# Redesigning an antibody against a methionine-rich helical surface

Methionine, with its flexible, nonpolar side chain, recurs throughout this site, alongside several acidic residues. The target was a viral A-type inclusion protein from an unclassified Siphonobacter, possibly just one domain of it. All structures and outcomes here were computed, and none was checked by experiment.

Target sequence: MKTIFFFITLIGGLFLSSCSEKKTALKDEVMAIHDSIMPRMSELMDLQETLTLELTKTDSLLADHPADSALISRQSQLQRLIANLKGADQAMMHWMHEYNADTLTKLEAKQADLYLQNQKKAIETVRDQMQKSITDAQTFRP

Starting antibody Fv: VH: EVQLQESGPSLVKPSQTLSLTCSVTGDSRTSFGVSWIRKFPGNKLEYMGYISIFGHTGYHPSLKSRISITRDTSKNQHYLQLSSVTTEDTATYYCANFFFHYWGEGTLVTVSA VL: DIVLTQSPATLSVTPGDSVSLSCRASQSVDYQLHWYQQKSHESPRLLIKYANRLHSGIPSRFSGSGSGTDFTLSINSVETEDFGMYFCQQQYTLQATFGGGTKLEIK

Backbone model:
């Protein structure tokens, strides 16, 4: 009787511990991805400011020379780079607003795993979008 | 604009817990979290750790067993606790935003018997 | 851990001299290398961000160069207000690290 009870208790503890460890490990992985790209937010914001100033200068020159094809091309390039940087900024802010620790704690193990896998894919997409928008902006020559 | 200011005791006895508060004003989006840094006598800077906008923490490996960084978002305050201090923990302690663009004034903490 | 090694440890110059300070990383930090000035009794002041971008309000006599593992802070025509400590810092990883510093002092 005591041996059987002890064995059953040990088996139950192992199963619960294994499920809890898997959920915690995946959550930590998602947060590690987010935290690893957060230093880039400062660079992304600096590039947005810099390129917006360059666009303002280009717009002023176009007001005086509205048919200049080089200025039109430069304006189009700056608009695209700024839009991509803003899109990446908004994607990160959206991901942060949509991620909900309270929702995660209320989900059963299967649904919690699906939630975390979806959040992982989402933050990886944000990471790639941010890296590309920054890299593209860094190729711009004033 | 982000502004940060450290507060707490300037003298702590060995084996006690050093407790500091960082009060933050300004746009929390530009802060992205708070980092703690200390400067030892002799001008060596050591990054201690951070707390992110989500409350996630990362600590310097040498401090991990003794450090705790927490926050109260309703007060825009962040807290550093360093347990079991020794005289080697005597330093000027700074809080800064996550990107180190905005620093507090720093507070000297002396650990002495 | 990414170790940042600054050299020289001390640099003695006369106002008007031009100087270069070195920071070498133990592994690549891409462009995620920043330079700070710290004078006595003051907080660190950001000078150069992302290896070569001058921070707002910093005099143009300061400039930065390099990428990967080798970085340089240059001061063209040192002024008396420039004497103090200079640190490089990386945040390529979440565990940020600082260099040991270079003291710029009057000769």
């Amino acid at each position: 009787m005591k041996t059987i009870f002890f064995f059953i208790t040990l088996i139950g503890g192992l199963f619960l511990s294994s499920c809890s460890e898997k959920k915690t490990a995946l959550k930590d992985e998602v947060m590690a991805i987010h935290d690893s790209i957060m230093p880039r937010m400062s660079e992304l914001m600096d590039l947005q400011e810099t390129l917006t100033l360059e666009l303002t200068k280009t717009d002023s020159l176009l007001a005086d020379h509205p048919a200049d094809s080089a200025l039109i091309s430069r304006q189009s390039q700056l608009q695209r780079l700024i839009a991509n940087l803003k899109g990446a900024d908004q994607a990160m802010m959206h991901w942060m607003h949509e991620y909900n620790a309270d929702t995660l704690t209320k989900l059963e193990a299967k649904q919690a795993d699906l939630y975390l896998q979806n959040q992982k894919k989402a933050i990886e997409t944000v990471r790639d979008q941010m890296q590309k928008s920054i890299t593209d902006a860094q190729t711009f020559r004033p | 604009e982000v502004q940060l200011q450290e507060s707490g005791p300037s003298l702590v006895k060995p084996s006690q817990t050093l407790s500091l508060t960082c009060s933050v004003t300004g746009d929390s989006r530009t802060s992205f979290g708070v980092s703690w840094i200390r400067k030892f006598p002799g001008n060596k800077l050591e990054y201690m750790g951070y707390i992110s906008i989500f409350g996630h923490t990362g600590y310097h490996p040498s401090l991990k067993s003794r450090i705790s960084i927490t926050r109260d978002t309703s007060k825009n305050q962040h807290y550093l606790q360093l347990s079991s201090v020794t005289t080697e923990d005597t330093a000027t302690y700074y809080c800064a935003n996550f990107f180190f663009h905005y620093w507090g004034e720093g507070t000297l903490v002396t650990v002495s018997a | 851990d990414i170790v940042l090694t600054q050299s020289p440890a001390t640099l003695s110059v006369t106002p008007g001299d031009s100087v270069s300070l070195s920071c070498r990383a133990s592994q690549s930090v891409d462009y995620q290398l920043h330079w700070y000035q710290q004078k006595s009794h003051e907080s660190p002041r950001l000078l150069i961000k992302y290896a070569n971008r001058l921070h707002s309000g910093i005099p143009s006599r300061f400039s930065g160069s390099g990428s990967g593992t080798d970085f340089t802070l240059s001061i063209n025509s040192v002024e008396t207000e420039d004497f103090g400590m200079y640190f490089c810092q990386q945040q390529y990883t979440l565990q940020a690290t600082f260099g040991g510093g270079t003291k710029l002092e009057i000769k």

Numbering runs sequentially along each chain. Antibody residues carry the label VH or VL, and unlabelled residues belong to the target. A script chose the substitutions, and each round was compared with the baseline, the best design up to that point.

## Round 1: VH F54R + VL R53L

VH F54R + VL R53L ranked far worse and was discarded. In CDR-H2, VH F54 had rested against H34, W95 and M96, while VL R53 in CDR-L2 had formed a salt bridge with E43 and touched L47. The variant could not be placed reliably on the target. Putting a charge into an aromatic and nonpolar patch was a plausible cause, but the two substitutions were not separated.

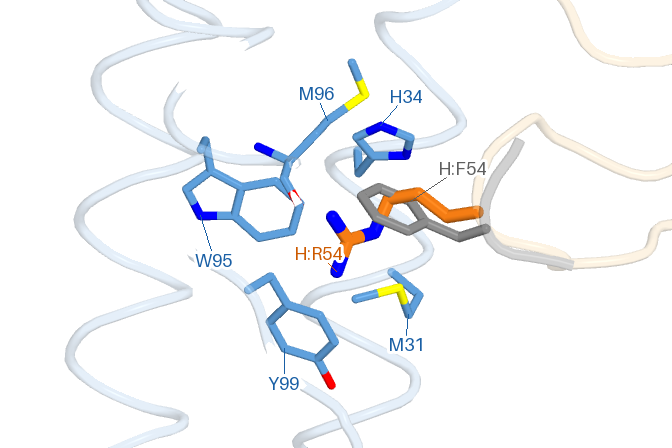
VH F54R overlaid on the earlier pose near target M31, H34, W95, M96 and Y99, with the old side chain gray, the new one orange and target residues blue. Here and below, any dashes link polar atoms that lie close in one sampled model; the text follows the consensus of the predictions, so the two can differ.

## Round 2: VL R53K + VL Q91G

VL R53K + VL Q91G ranked better and became the baseline. The lysine gave up the arginine's contacts with E43 and L47 without finding a regular partner. In CDR-L3, VL Q91 had leaned on P39, which glycine only grazed.

Elsewhere, VL Y31 gained hydrogen bonds to E43 and Q138, VH F54 traded H34 and W95 for H97, and VH F98 left P39. Since both substituted positions lost contact, the benefit may have come from letting the wider interface resettle.

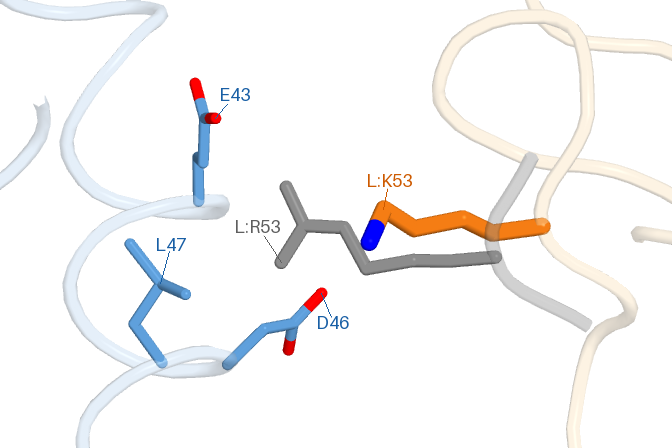
VL R53K beside target E43, D46 and L47.

## Round 3: VL Y31S + VL K49G

The pair VL Y31S + VL K49G was predicted to bind far worse and was dropped. VL Y31 in CDR-L1 had hydrogen-bonded to R40, E43 and Q138, and the framework residue VL K49 had made a salt bridge with D46. No trustworthy complex emerged. Serine has much less reach than tyrosine and glycine has no side chain, so either loss could have been responsible.

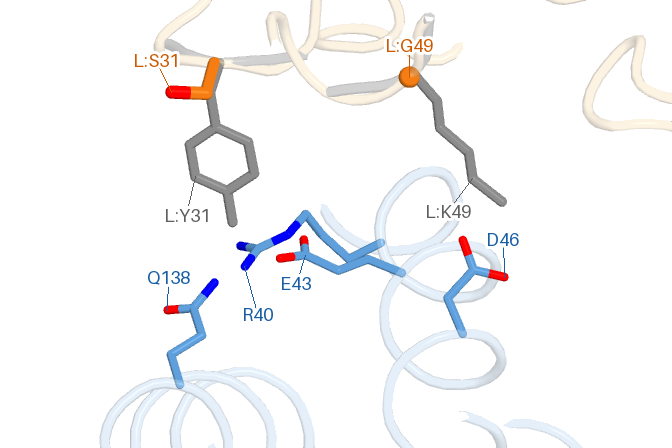
VL Y31S + VL K49G overlaid on the earlier pose, with target R40, E43, D46 and Q138.

## Round 4: VH I53L

VH I53L ranked about the same, so isoleucine stayed. Both side chains only brushed M93 from CDR-H2. Moving the branch of a marginally engaged hydrocarbon apparently mattered little.

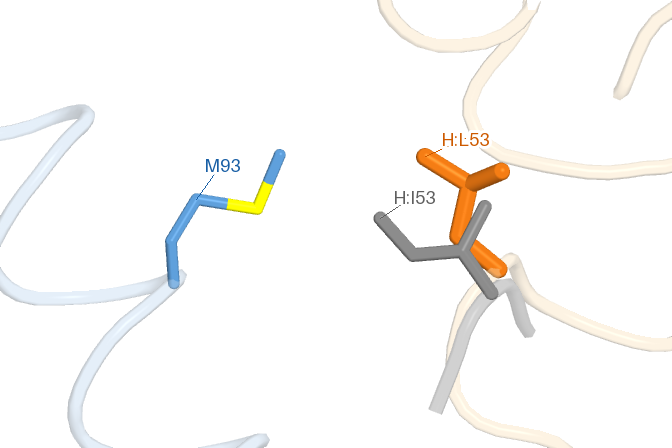
VH I53L near target M93.

## Round 5: VL K53R

Restoring arginine with VL K53R ranked worse, and lysine was retained. Arginine regained its salt bridge and packing with E43, where lysine had no lasting contact, so the local contacts did not explain the result. The reversal did show that lysine was preferred alongside VL G91, and that an added salt bridge need not improve a design.

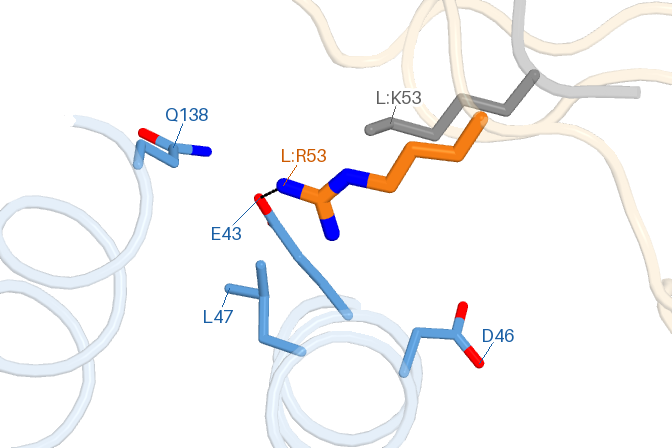
VL K53R with target E43, D46, L47 and Q138.

## Round 6: VL Y50K

With VL Y50K, the design was predicted to bind far worse, and the baseline held. This CDR-L2 tyrosine had lain against E43 while hydrogen-bonding to S42 and the E43 backbone. The lysine variant had no dependable binding geometry. A positive charge might seem suited to this acidic stretch, but it evidently could not replace a flat ring tipped with a hydroxyl.

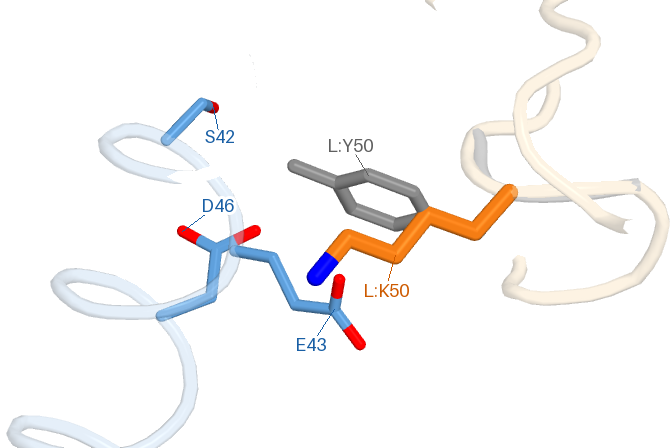
VL Y50K overlaid on the earlier pose beside target S42, E43 and D46.

## Round 7: VH S52F

VH S52F ranked better and was carried forward. The small CDR-H2 serine had scarcely reached M96, whereas phenylalanine settled against H34, M38 and M96. Methionines can mould themselves around an aromatic ring, and the gain probably came from covering surface that serine had left unused.

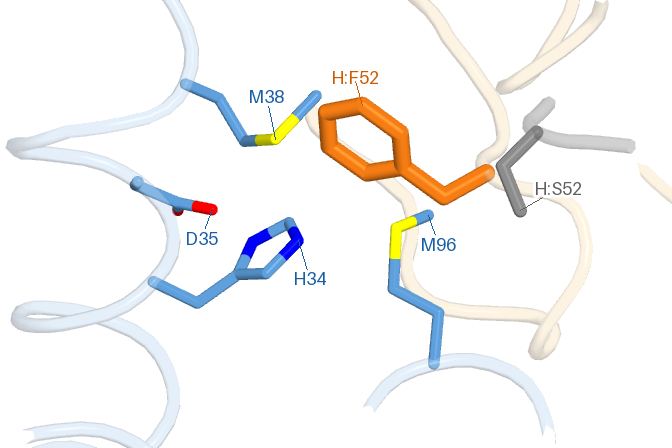
VH S52F among target H34, D35, M38 and M96.

## Round 8: VH F52W + VL K49Y

Combining VH F52W + VL K49Y gave a design that ranked far worse, and neither was kept. The substitutions replaced the ring touching H34, M38 and M96 and the lysine paired with D46, leaving the antibody's placement uncertain. Tryptophan may have been too bulky, or neutral tyrosine may have left D46 short of a charged partner. As in round 3, the role of VL K49 could not be isolated.

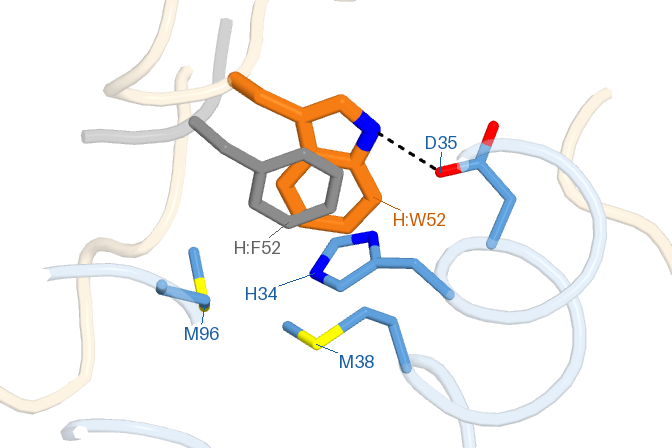
VH F52W with target H34, D35, M38 and M96.

## Round 9: VH R29I

VH R29I was predicted to bind worse and was set aside. The CDR-H1 arginine had only skimmed M93, and isoleucine made no persistent contact. The larger change was at nearby VH F32, which lost M38, M41 and M93. Arginine may therefore have helped indirectly, by supporting the loop's position.

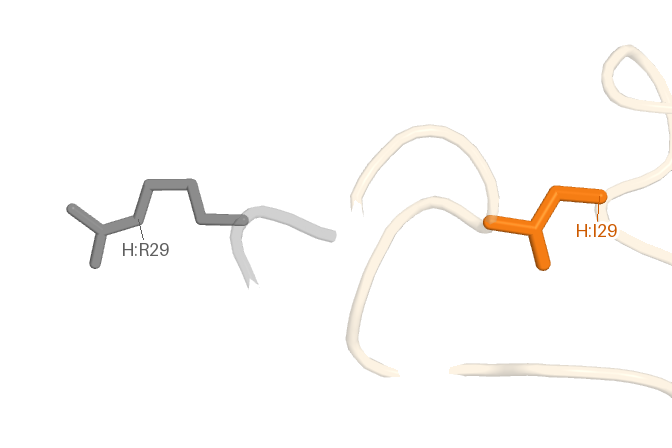
VH R29I with the old binder overlaid on the new pose and no target residue close enough to draw.

## Round 10: VL Q32N + VL Y50W

VL Q32N + VL Y50W ranked far worse, leaving the baseline unchanged. VL Q32 in CDR-L1 had hydrogen-bonded to E43, but asparagine, one carbon shorter, no longer engaged the target. Tryptophan lay against P39, R40 and E43 without the tyrosine's hydrogen bonds. VH F52 also lost M96, and VL L94 lost P39. The loss of polar contacts around E43 was a likely cause.

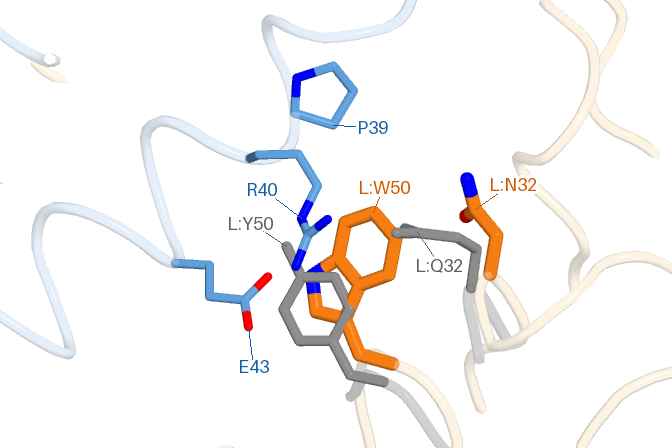
VL Q32N + VL Y50W near target P39, R40 and E43, with the old binder overlaid on the new pose.

## Round 11: VH F32W

The substitution VH F32W ranked worse and was not adopted. In CDR-H1, phenylalanine had nestled among M38, M41, M45, M93 and M96. Tryptophan kept most of these but lost M45, while VH F52 slipped off M96. The larger ring may have disturbed the packing around it.

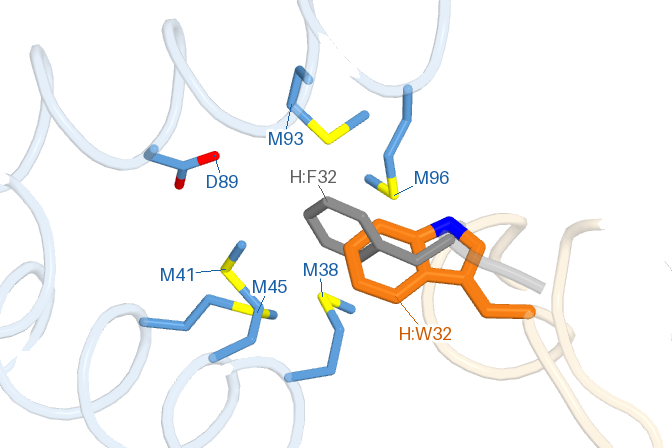
VH F32W with target M38, M41, M45, D89, M93 and M96.

## Round 12: VH F32D

VH F32D ranked roughly level with the baseline, which kept its phenylalanine. Aspartate abandoned the methionine cluster apart from a glancing contact with M93. VH F52 gained M93 but lost H34, and VH H56 lost M31. These contacts did not explain why so drastic a change was tolerated. Together with round 11, the result suggested that extra bulk here cost more than losing the ring.

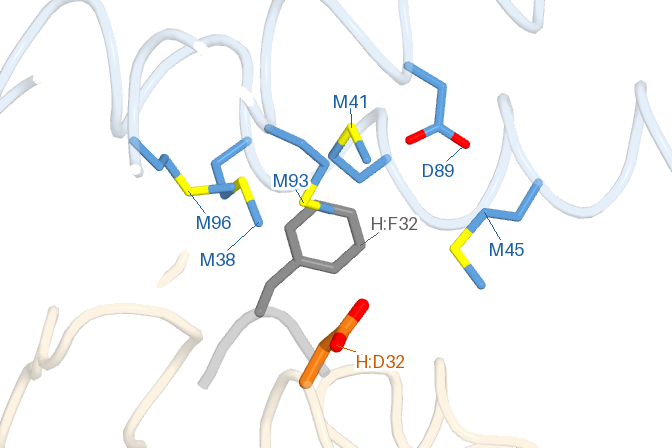
VH F32D with target M38, M41, M45, D89, M93 and M96.

## Round 13: VL Y50W

On its own, VL Y50W was predicted to bind worse and was rejected. Tryptophan contacted P39, S42 and E43 but again lacked the hydrogen bonds to S42 and the E43 backbone. VH F52 lost M96, VH F98 lost M38, and VH F99 exchanged M41 for M38. An aromatic ring alone thus seemed insufficient. The milder decline than in round 10 implied that VL Q32N had added to that loss.

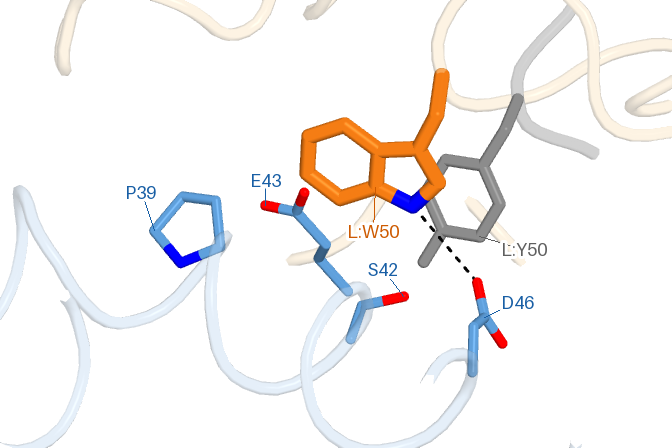
VL Y50W beside target P39, S42, E43 and D46.

## Round 14: VH I53N

VH I53N ranked better and entered the baseline. Isoleucine had by then been resting on M96, whereas asparagine made no sustained target contact. VH F52 lost M96, VH F98 lost M38, and VL Y31 lost its hydrogen bond to E43, so the contacts offered no explanation. A small polar residue may have suited the loop or its exposure to water better than isoleucine or leucine.

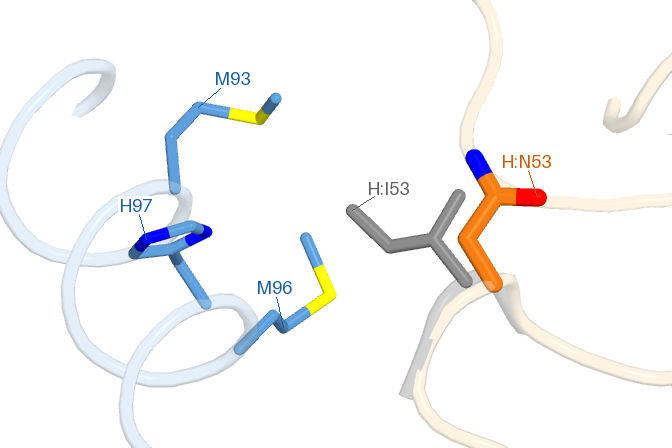
VH I53N near target M93, M96 and H97.

## Round 15: VL D30E

VL D30E left the ranking essentially unchanged, and aspartate remained. Neither side chain engaged the target consistently from this CDR-L1 position, so lengthening the acid presumably had little to affect.

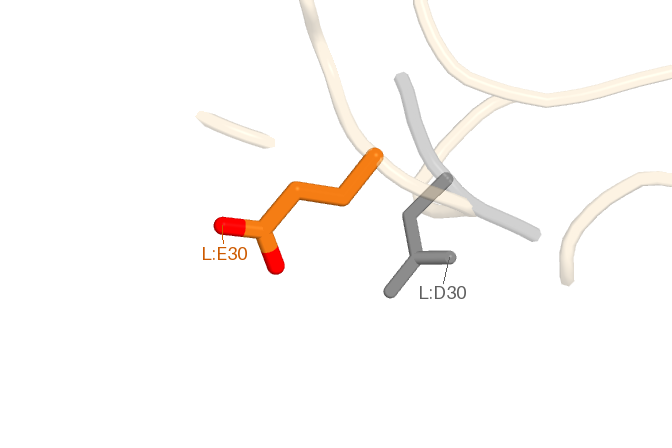
VL D30E, with no target residue near enough to be shown.

## The resulting design

The best design overall came from round 14 and carried VH S52F + VH I53N + VL R53K + VL Q91G. It ranked far better than the start, and its interface was predicted with confidence.

Final sequence: VH: EVQLQESGPSLVKPSQTLSLTCSVTGDSRTSFGVSWIRKFPGNKLEYMGYIFNFGHTGYHPSLKSRISITRDTSKNQHYLQLSSVTTEDTATYYCANFFFHYWGEGTLVTVSA VL: DIVLTQSPATLSVTPGDSVSLSCRASQSVDYQLHWYQQKSHESPRLLIKYANKLHSGIPSRFSGSGSGTDFTLSINSVETEDFGMYFCQQGYTLQATFGGGTKLEIK

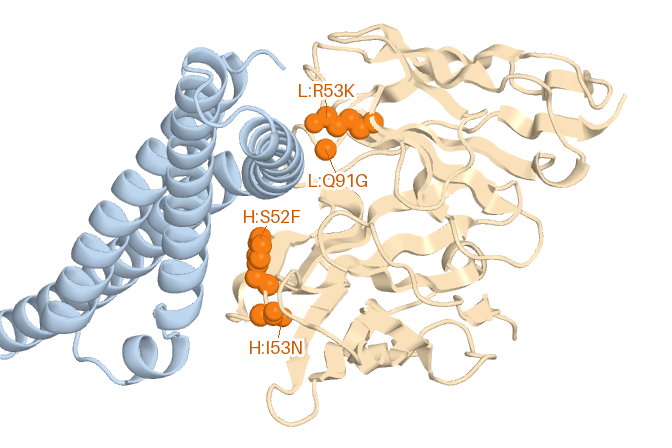
The whole final complex, with the target pale blue, the binder pale orange and side chains that differ from the start as orange spheres.

## What this target wants from a binder

The predictions favored aromatic rings over the methionine-rich surface. VH F52 covered H34 and M38, and had the clearest individual support. VH F54 met M31, H34, W95, M96 and Y99, while VH F99 met M38, M41 and S42. VH F32 also sat among methionines, although aspartate was tolerated there.

Along the acidic positions, the preferred model used polar and basic partners. VL Y50 hydrogen-bonded to S42 and the E43 backbone, VL Q32 reached E43, and both VL K49 and VL K53 ended in salt bridges with D46. VH Y50 and VH H56 hydrogen-bonded to D35, with VL L94 packed against D35, M38 and P39. At the margins, the rankings favored VH R29 and VH N53 over isoleucine.

The predictions argued against replacing VL Y50, enlarging VH F32 to tryptophan, or restoring VL R53. Shortening VL Q32 also looked costly. Changes at VH F54, VL Y31 and VL K49, along with VH F52W, ranked poorly but were tried only in pairs, so they called for caution rather than firm rules.